The starting design is an antibody Fv directed at the CRIM domain of stress-activated map kinase-interacting protein 1 from Drosophila melanogaster. Its heavy chain sits over a helix and adjoining loops, while its light chain reaches across neighbouring strands. All structures and outcomes described here are computed, and none has been checked by experiment.

Target sequence: QSQLTEQLAKSPKQAQNRFIEFARFDGTSQVGMQTKRINVFLNMLPEPDRNYPLKICVVATAKIQEVIGFVCYRTSLQYPDVPLKSLQHYALYMTEDNDDMEDFPPLDNREPCSKFGFSQLTLAER

Starting design: VH: QVQLVQSGAEVKKPGASVKVSCKAFGYTFTDYLIHWVRQAPGQGLEWVGWIYPKNGTTRYAQKFQGRVTMTRDTSISTAYMELSRLRSDDTAVYYCARFYFREIEAYDSWGQGTMVTVSS VL: DIQMTQSPSSVSASVGDRVTIACQASQYIFDDLNWYQQRPGKAPQLLIYKASNLQSGVPSRFSGSGSGTDFTLTINSLQPEDFATYYCQQSYDPLTTFGGGTKLEIK

Structure prediction before any mutation:
Amino acid sequence: QSQLTEQLAKSPKQAQNRFIEFARFDGTSQVGMQTKRINVFLNMLPEPDRNYPLKICVVATAKIQEVIGFVCYRTSLQYPDVPLKSLQHYALYMTEDNDDMEDFPPLDNREPCSKFGFSQLTLAER
Amino acid sequence: QVQLVQSGAEVKKPGASVKVSCKAFGYTFTDYLIHWVRQAPGQGLEWVGWIYPKNGTTRYAQKFQGRVTMTRDTSISTAYMELSRLRSDDTAVYYCARFYFREIEAYDSWGQGTMVTVSS
Amino acid sequence: DIQMTQSPSSVSASVGDRVTIACQASQYIFDDLNWYQQRPGKAPQLLIYKASNLQSGVPSRFSGSGSGTDFTLTINSLQPEDFATYYCQQSYDPLTTFGGGTKLEIK
């Protein structure tokens, strides 16, 4: 069996991802760190994908801008055919329990996600 | 009472197509995904794909891409799965199942299954 | 695709026994793990959703536990009607996948 074939099969797809730097905010399997679980609705996707939440766990100290980057990272993995824009084009909004976006302004990109008690957010273009 | 009722058994030759129906009762048909799952004799469950009846959007397992077409008729609350260019290894029971992408996120109702036999 | 590995592939047990079936995901899936029971010749039926929630009408001798990657279905005080094949399924990814199944045979 070929060593090259095994090495190619193990190539990190994440290393080719334009959002890979945000993977470090992944809170899953983190021991001793505070984390926050969030359901993120992706408003730029068509139904039914828009209604099927992207479930994430992030380190609690991540700023909203870094959470947006992590959401884009996860979106690129789960929906690889969807063309994503750069982070500046997106914002996170509060979501009601029925996944509708609120009439509130977007969350401030500079704030840590731990400031907010929300467990449901919507990623949408500005 | 939620119920999914499927069309009857089919016997087909290799190369043919089959179209299985799944009629929904007891709920709002457009609110739930319909998934299709098959089971070859003596084997486990294999996901084929889903359709969202509200708008007709589909997603198929890569294995079936290009051979399966899922459709629906919302006026009679019926979903369809058509599989073309049949091979002997497509012999299986084909199930439809209801899925809601919030709260439960599971198959809470299944059709009775449709046996499709592909033999020369 | 997320691979779901079930163990054991089969088990024989007596009425009244406690049986445990394991399911492991190839990546973190939170609690998005469902369990189904399939009796011979019948369609599968939902037992447990989101790892630990018992579906309406399912006897309390069934329970589920786990999160992340490792999950367990437990049947306390096995009954003759529990002879069936059990499947886990992840619903974390819209491209859902099933475990290979565990066949439970009553001695």
């Amino acid at each position: 069996q070929s060593q090259l074939t095994e090495q190619l099969a193990k190539s990190p797809k994440q290393a080719q991802n334009r959002f890979i730097e945000f993977a470090r905010f992944d809170g899953t399997s983190q021991v001793g760190m505070q984390t926050k679980r969030i359901n993120v609705f992706l408003n730029m996707l068509p139904e039914p994908d828009r209604n099927y939440p992207l479930k994430i766990c992030v380190v609690a100290t991540a700023k909203i801008q870094e959470v947006i980057g992590f959401v884009c990272y996860r979106t690129s993995l789960q929906y690889p055919d969807v063309p994503l824009k750069s982070l500046q084009h997106y914002a996170l909004y509060m979501t009601e329990d029925n996944d509708d976006m609120e009439d509130f302004p977007p969350l401030d990109n500079r704030e840590p996600c731990s400031k907010f008690g929300f467990s449901q957010l919507t990623l949408a273009e500005r | 009472q939620v119920q999914l009722v499927q069309s009857g058994a089919e016997v087909k030759k290799p190369g043919a197509s089959v179209k299985v129906s799944c009629k929904a009762f007891g709920y709002t048909f457009t609110d739930y995904l319909i998934h299709w799952v098959r089971q070859a004799p003596g084997q486990g469950l294999e996901w084929v794909g889903w359709i969202y009846p509200k708008n007709g959007t589909t997603r198929y397992a890569q294995k079936f891409q290009g051979r399966v077409t899922m459709t629906r008729d919302t006026s009679i609350s019926t979903a369809y799965m058509e599989l073309s260019r049949l091979r002997s290894d497509d012999t299986a029971v084909y199930y439809c199942a209801r899925f809601y992408f919030r709260e439960i996120e599971a198959y809470d109702s299944w059709g009775q299954g449709t046996m499709v036999t592909v033999s020369s | 695709d997320i691979q779901m590995t079930q163990s054991p592939s089969s088990v024989s047990a007596s009425v009244g026994d406690r049986v445990t079936i394991a399911c492991q995901a190839s990546q973190y899936i939170f609690d998005d793990l469902n369990w189904y029971q399939q009796r011979p010749g019948k369609a599968p039926q939902l037992l447990i959703y989101k790892a630990s929630n018992l579906q309406s009408g399912v006897p309390s001798r069934f329970s589920g536990s786990g999160s992340g990657t490792d999950f367990t279905l437990t049947i306390n005080s096995l009954q003759p009607e529990d002879f069936a094949t059990y499947y886990c399924q992840q619903s974390y990814d819209p491209l859902t996948t099933f475990g290979g199944g565990t066949k439970l045979e009553i001695k």

Residues are numbered sequentially along each chain. Heavy-chain Leu33, Trp50, Tyr52, Thr57 and Phe101 gather around target Pro48, flanked by salt bridges to target Glu47 and Asp49. Both chains contact target Tyr52 and Lys55, and light-chain Tyr28 and Phe30 meet target Arg37.

## Design 1: light-chain Tyr28

Mutating light-chain tyrosine 28 to leucine loosens the binder's predicted hold on the target. In CDR-L1, the tyrosine rests against target Thr28 and hydrogen-bonds to target Arg37. Leucine keeps only the first contact, and nearby light-chain Phe30 loses its packing with target Lys55 and Ile56, suggesting that the tyrosine helps organise this patch. The starting design remains the baseline.

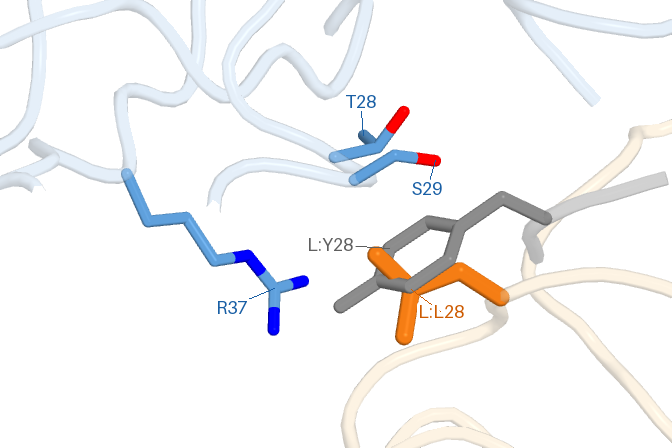
Light-chain tyrosine 28 (gray) to leucine (orange), with target Thr28, Ser29 and Arg37 in blue. These views use one predicted model apiece and draw its polar contacts as dashes; some don't hold up in repeat predictions, and the text doesn't count them.

## Design 2: heavy-chain Phe101

The design with heavy-chain phenylalanine 101 to tyrosine shows a loss in computed affinity. This CDR-H3 ring originally lies against target Pro48, Asn51 and Tyr52, and the tyrosine retains only the latter two. Its added hydroxyl may be awkward to accommodate, although the contacts do not settle the cause. Phenylalanine stays.

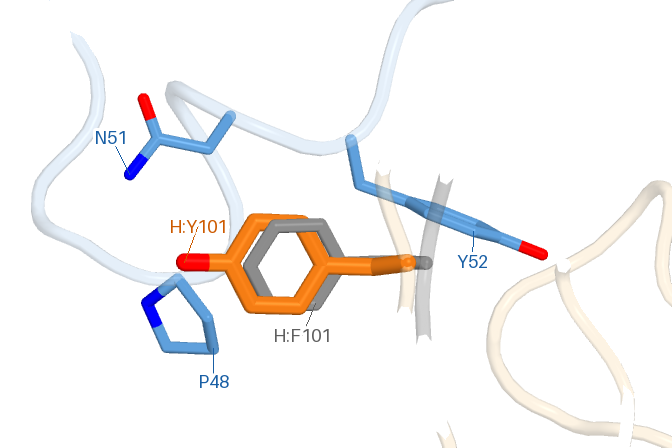
Heavy-chain phenylalanine 101 to tyrosine, beside target Pro48, Asn51 and Tyr52.

## Design 3: heavy-chain Tyr52

Modelling estimates that heavy-chain tyrosine 52 to lysine diminishes binding. The CDR-H2 tyrosine covers target Glu47 and Pro48, whereas lysine hydrogen-bonds to target Asn51 and forms a salt bridge with target Asp99. The binder shifts, and heavy-chain Leu33 and Trp50 leave target Pro48. The new polar contacts apparently cannot repay the lost packing around the proline, and the mutation is dropped.

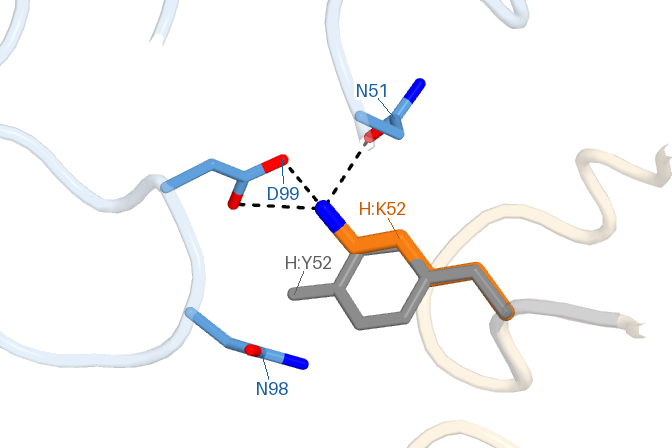
Heavy-chain tyrosine 52 to lysine, with the old binder laid onto the new pose, near target Asn51, Asn98 and Asp99.

## Design 4: heavy-chain Arg102 and light-chain Asp93

With heavy-chain arginine 102 to lysine and light-chain aspartate 93 to threonine, the binder is predicted to engage the target more strongly than the baseline does. In CDR-H3, lysine gives up the arginine's salt bridge to target Asp99. In CDR-L3, threonine settles against target Gln78, which the aspartate only grazes. That packing may outweigh the lost charge pair, but neither mutation is tested alone. Both enter the baseline.

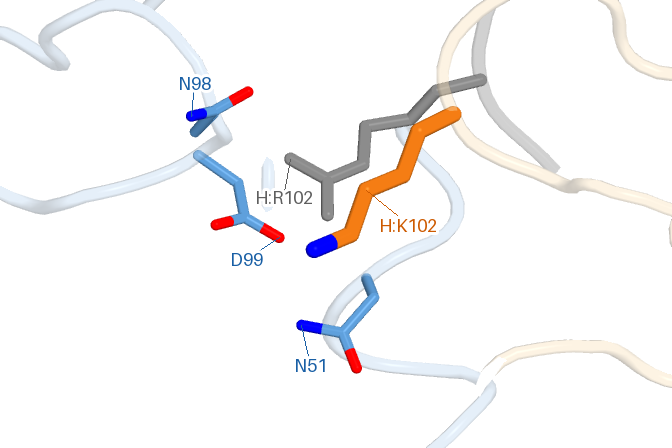
Heavy-chain arginine 102 to lysine, with target Asn51, Asn98 and Asp99.

## Design 5: heavy-chain Lys54 and light-chain Tyr28

For heavy-chain lysine 54 to histidine with light-chain tyrosine 28 to aspartate, the computed verdict is a severely impaired binder. The CDR-H2 histidine loses the lysine's salt bridge to target Glu47. The aspartate still meets target Thr28 and replaces the hydrogen bond to target Arg37 with a salt bridge. The cost could come from the missing heavy-chain charge, the missing light-chain ring, or both. Neither mutation is kept.

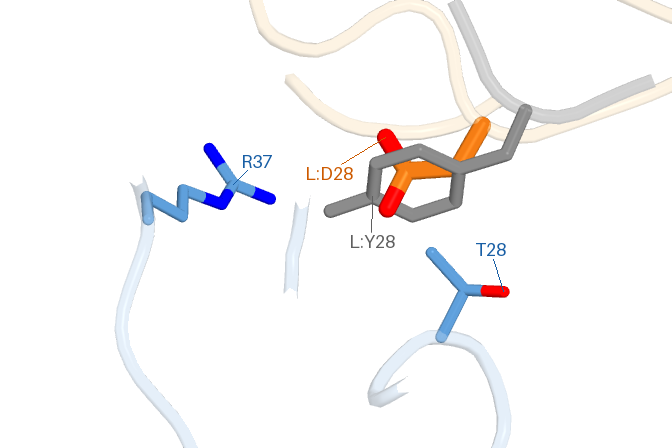
Light-chain tyrosine 28 to aspartate, beside target Thr28 and Arg37.

## Design 6: heavy-chain Phe101

The binder is changed by mutating heavy-chain phenylalanine 101 to methionine, with no net effect on predicted binding. Methionine preserves the packing against target Pro48 and Tyr52 but lets go of target Asn51. A flexible hydrophobic side chain therefore seems able to stand in for the ring. The baseline is unchanged.

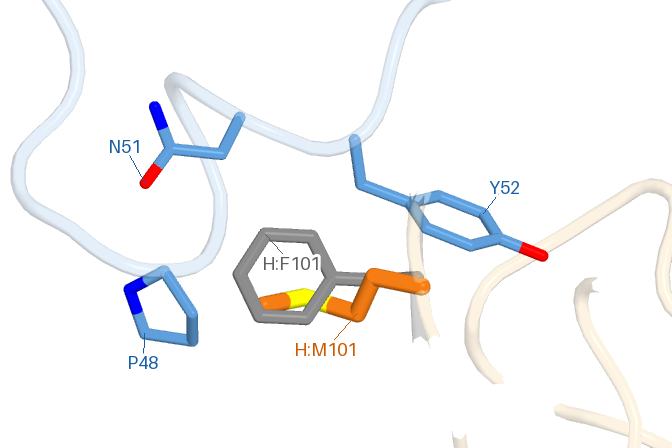
Heavy-chain phenylalanine 101 to methionine, with target Pro48, Asn51 and Tyr52.

## Design 7: light-chain Phe30

Mutating light-chain phenylalanine 30 to tyrosine makes the modelled hold much looser. The CDR-L1 phenylalanine spans target Arg37, Lys55, Ile56 and Cys57. Tyrosine reaches target Thr28 and hydrogen-bonds to the target backbone at Cys57, but leaves Lys55. Light-chain Tyr92 also loses its bond to the backbone of target Lys55, and light-chain Thr93 and Pro94 part from target Gln78. Satisfying the hydroxyl plausibly disturbs the fit of CDR-L3, and the mutation is discarded.

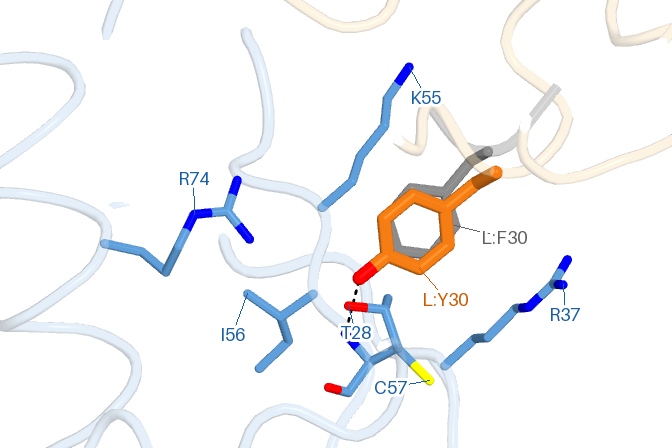
Light-chain phenylalanine 30 to tyrosine, among target Thr28, Arg37, Lys55, Ile56, Cys57 and Arg74.

## Design 8: heavy-chain Phe101

The design with heavy-chain phenylalanine 101 to proline shows essentially no change in computed affinity. Of the ring's partners, proline keeps only target Tyr52, which heavy-chain Leu33 now also touches. Contact from this position to target Pro48 and Asn51 thus appears dispensable, so losing Pro48 is unlikely by itself to explain design 2. The baseline retains phenylalanine.

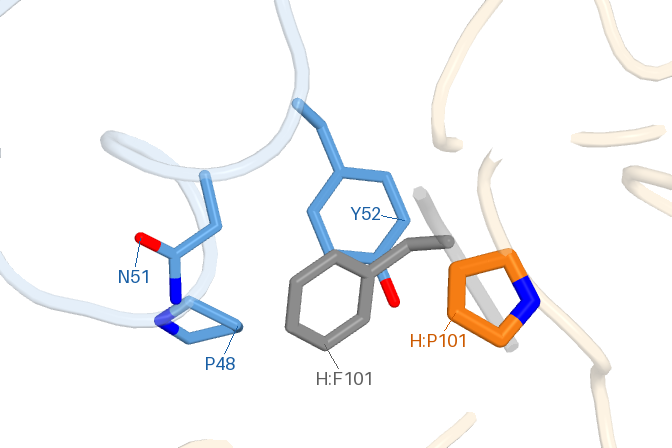
Heavy-chain phenylalanine 101 to proline, near target Pro48, Asn51 and Tyr52.

## Design 9: heavy-chain Phe99 and Phe101

Modelling estimates that heavy-chain phenylalanine 99 to leucine, together with heavy-chain phenylalanine 101 to tyrosine, probably diminishes binding. The smaller leucine loses the packing against target Tyr52. The new tyrosine keeps its predecessor's contacts and adds a hydrogen bond to target Asn51, but elsewhere in CDR-H3, Glu105 loses its salt bridge to target Lys55. Since the tyrosine is unfavourable alone, any penalty cannot simply be assigned to leucine. Neither is carried forward.

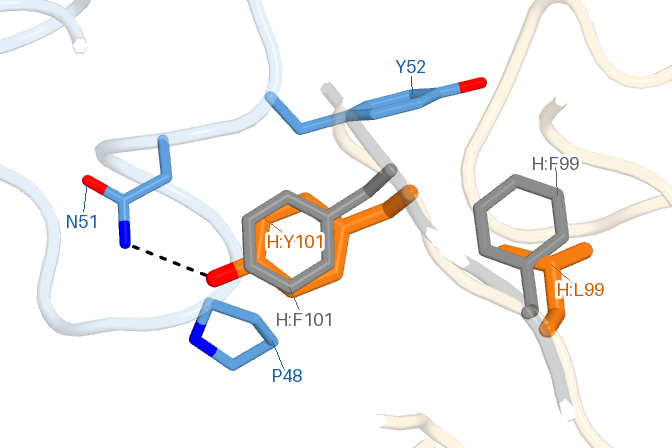
Heavy-chain phenylalanine 99 to leucine and phenylalanine 101 to tyrosine, with target Pro48, Asn51 and Tyr52.

## Design 10: light-chain Asp32

With light-chain aspartate 32 to serine, the binder is expected to engage the target more strongly than the baseline does. This CDR-L1 position exchanges packing and a salt bridge with target Lys55 for a hydrogen bond, and light-chain Lys50 no longer sits close to that like charge. Relief of repulsion may explain the gain, especially as heavy-chain Glu105 already offers the target lysine a countercharge. Serine joins the baseline.

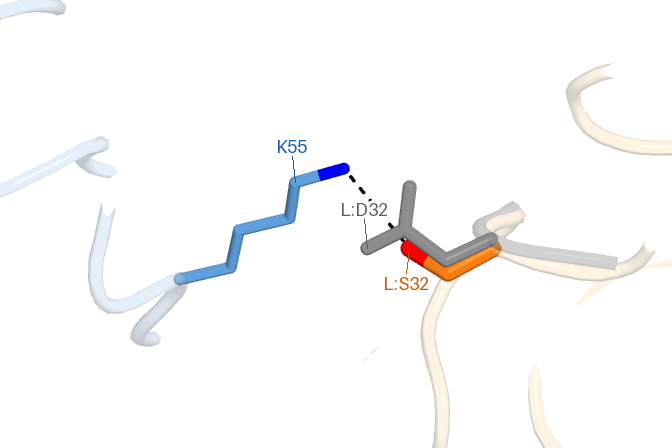
Light-chain aspartate 32 to serine, beside target Lys55.

## Design 11: light-chain Pro94

For light-chain proline 94 to leucine, the predicted verdict is an improved binder. The CDR-L3 proline touches target Tyr52 and Gln78. Leucine keeps only the tyrosine, against which heavy-chain Glu105 now also packs. A closer fit around that target ring is one possible reason, and release of proline's backbone constraint is another. Leucine is carried forward.

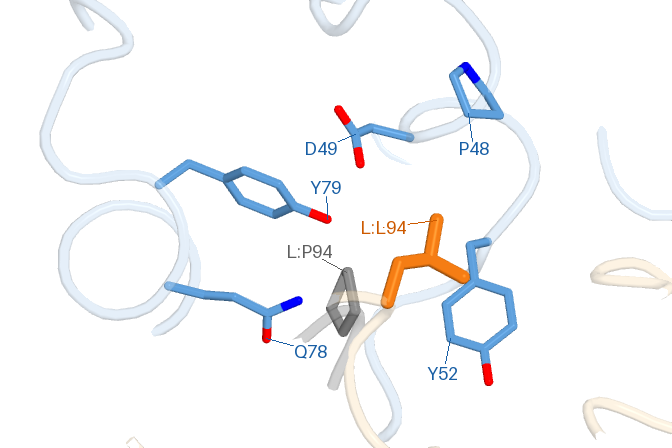
Light-chain proline 94 to leucine, among target Pro48, Asp49, Tyr52, Gln78 and Tyr79.

## Design 12: heavy-chain Trp50

When heavy-chain tryptophan 50 is mutated to isoleucine, no net effect on modelled binding follows. The smaller CDR-H2 residue no longer reaches target Pro48, but light-chain Leu94 now does. Similarly, target Arg37 loses its hydrogen bond from light-chain Tyr28 and gains a salt bridge with light-chain Asp31. These exchanges may roughly cancel, and tryptophan stays.

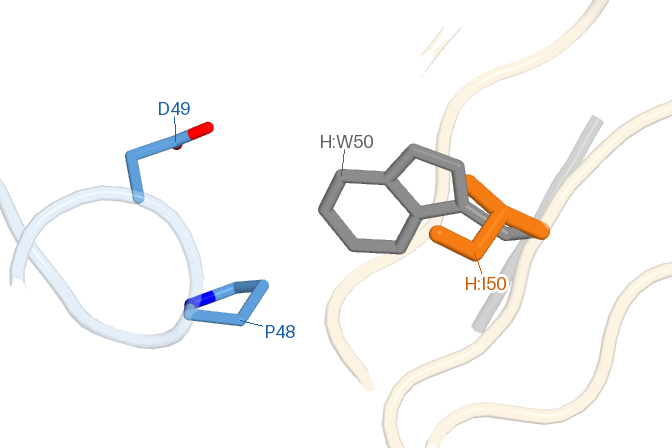
Heavy-chain tryptophan 50 to isoleucine, near target Pro48 and Asp49.

## Design 13: heavy-chain Asn55

Mutating heavy-chain asparagine 55 to aspartate leaves the predicted hold neither tighter nor looser. The CDR-H2 asparagine hydrogen-bonds to the backbone of target Glu47, while aspartate, lacking the amide donor, scarcely meets that residue. Some packing around target Pro48 also goes. New bonds from heavy-chain Tyr52 to target Glu47 and from heavy-chain Lys102 to target Asp99 may compensate. The baseline stands.

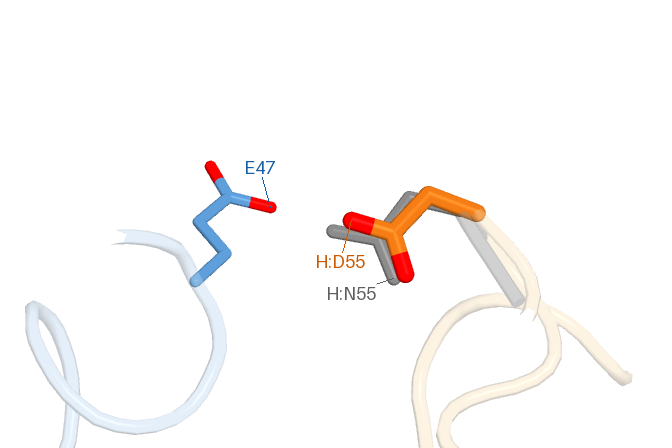
Heavy-chain asparagine 55 to aspartate, beside target Glu47.

## Design 14: heavy-chain Tyr52 and light-chain Phe30

The design combining heavy-chain tyrosine 52 to methionine and light-chain phenylalanine 30 to tryptophan shows a loss in computed affinity. Methionine preserves contact with target Glu47 and Pro48. Tryptophan extends to target Ile38 and Asn39 but leaves target Cys57, while light-chain Tyr28 and Ser32 lose their hydrogen bonds to the target. The bulkier ring may unsettle CDR-L1, although methionine could also contribute. Both are set aside.

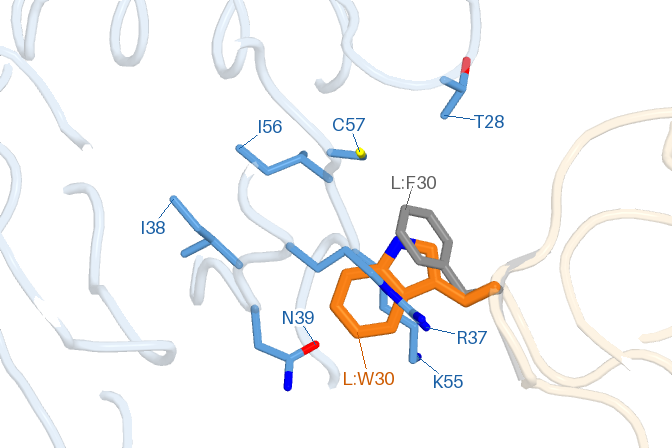
Light-chain phenylalanine 30 to tryptophan, among target Thr28, Arg37, Ile38, Asn39, Lys55, Ile56 and Cys57.

## The resulting interface

The best design overall is design 11, which is predicted to bind far better than the start. It carries heavy-chain Lys102 and light-chain Ser32, Thr93 and Leu94.

Final design: VH: QVQLVQSGAEVKKPGASVKVSCKAFGYTFTDYLIHWVRQAPGQGLEWVGWIYPKNGTTRYAQKFQGRVTMTRDTSISTAYMELSRLRSDDTAVYYCARFYFKEIEAYDSWGQGTMVTVSS VL: DIQMTQSPSSVSASVGDRVTIACQASQYIFDSLNWYQQRPGKAPQLLIYKASNLQSGVPSRFSGSGSGTDFTLTINSLQPEDFATYYCQQSYTLLTTFGGGTKLEIK

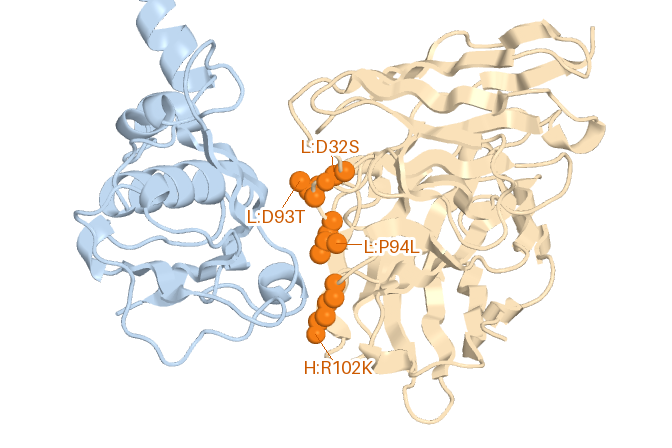
The final complex, with the target pale blue, the binder pale orange and side chains that differ from the start as orange spheres.

The predictions favour a binder that surrounds target Pro48 and Tyr52 with hydrophobic side chains. On the heavy chain, these include aromatic Tyr52 and possibly Phe99, bordered by positive Lys54 and Arg59 facing target Glu47 and Asp49. Heavy-chain position 101 accepts nonpolar phenylalanine, methionine or proline, while positions 50 and 55 tolerate isoleucine and aspartate respectively.

Along the target's strands, the preferred light-chain residues are Tyr28 and Phe30, with small, neutral Ser32 meeting target Lys55 and heavy-chain Glu105 supplying the countercharge. In CDR-L3, the predictions favour Leu94 against target Tyr52, and Thr93 against target Gln78, at least when paired with heavy-chain Lys102.

They disfavour lysine at heavy-chain 52, leucine at light-chain 28, and a hydroxyl on the ring at heavy-chain 101 or light-chain 30. Light-chain Asp28 and Trp30 are suspect, though seen only alongside other mutations. On this surface, a new hydrogen bond or salt bridge is not expected to help when it displaces established packing.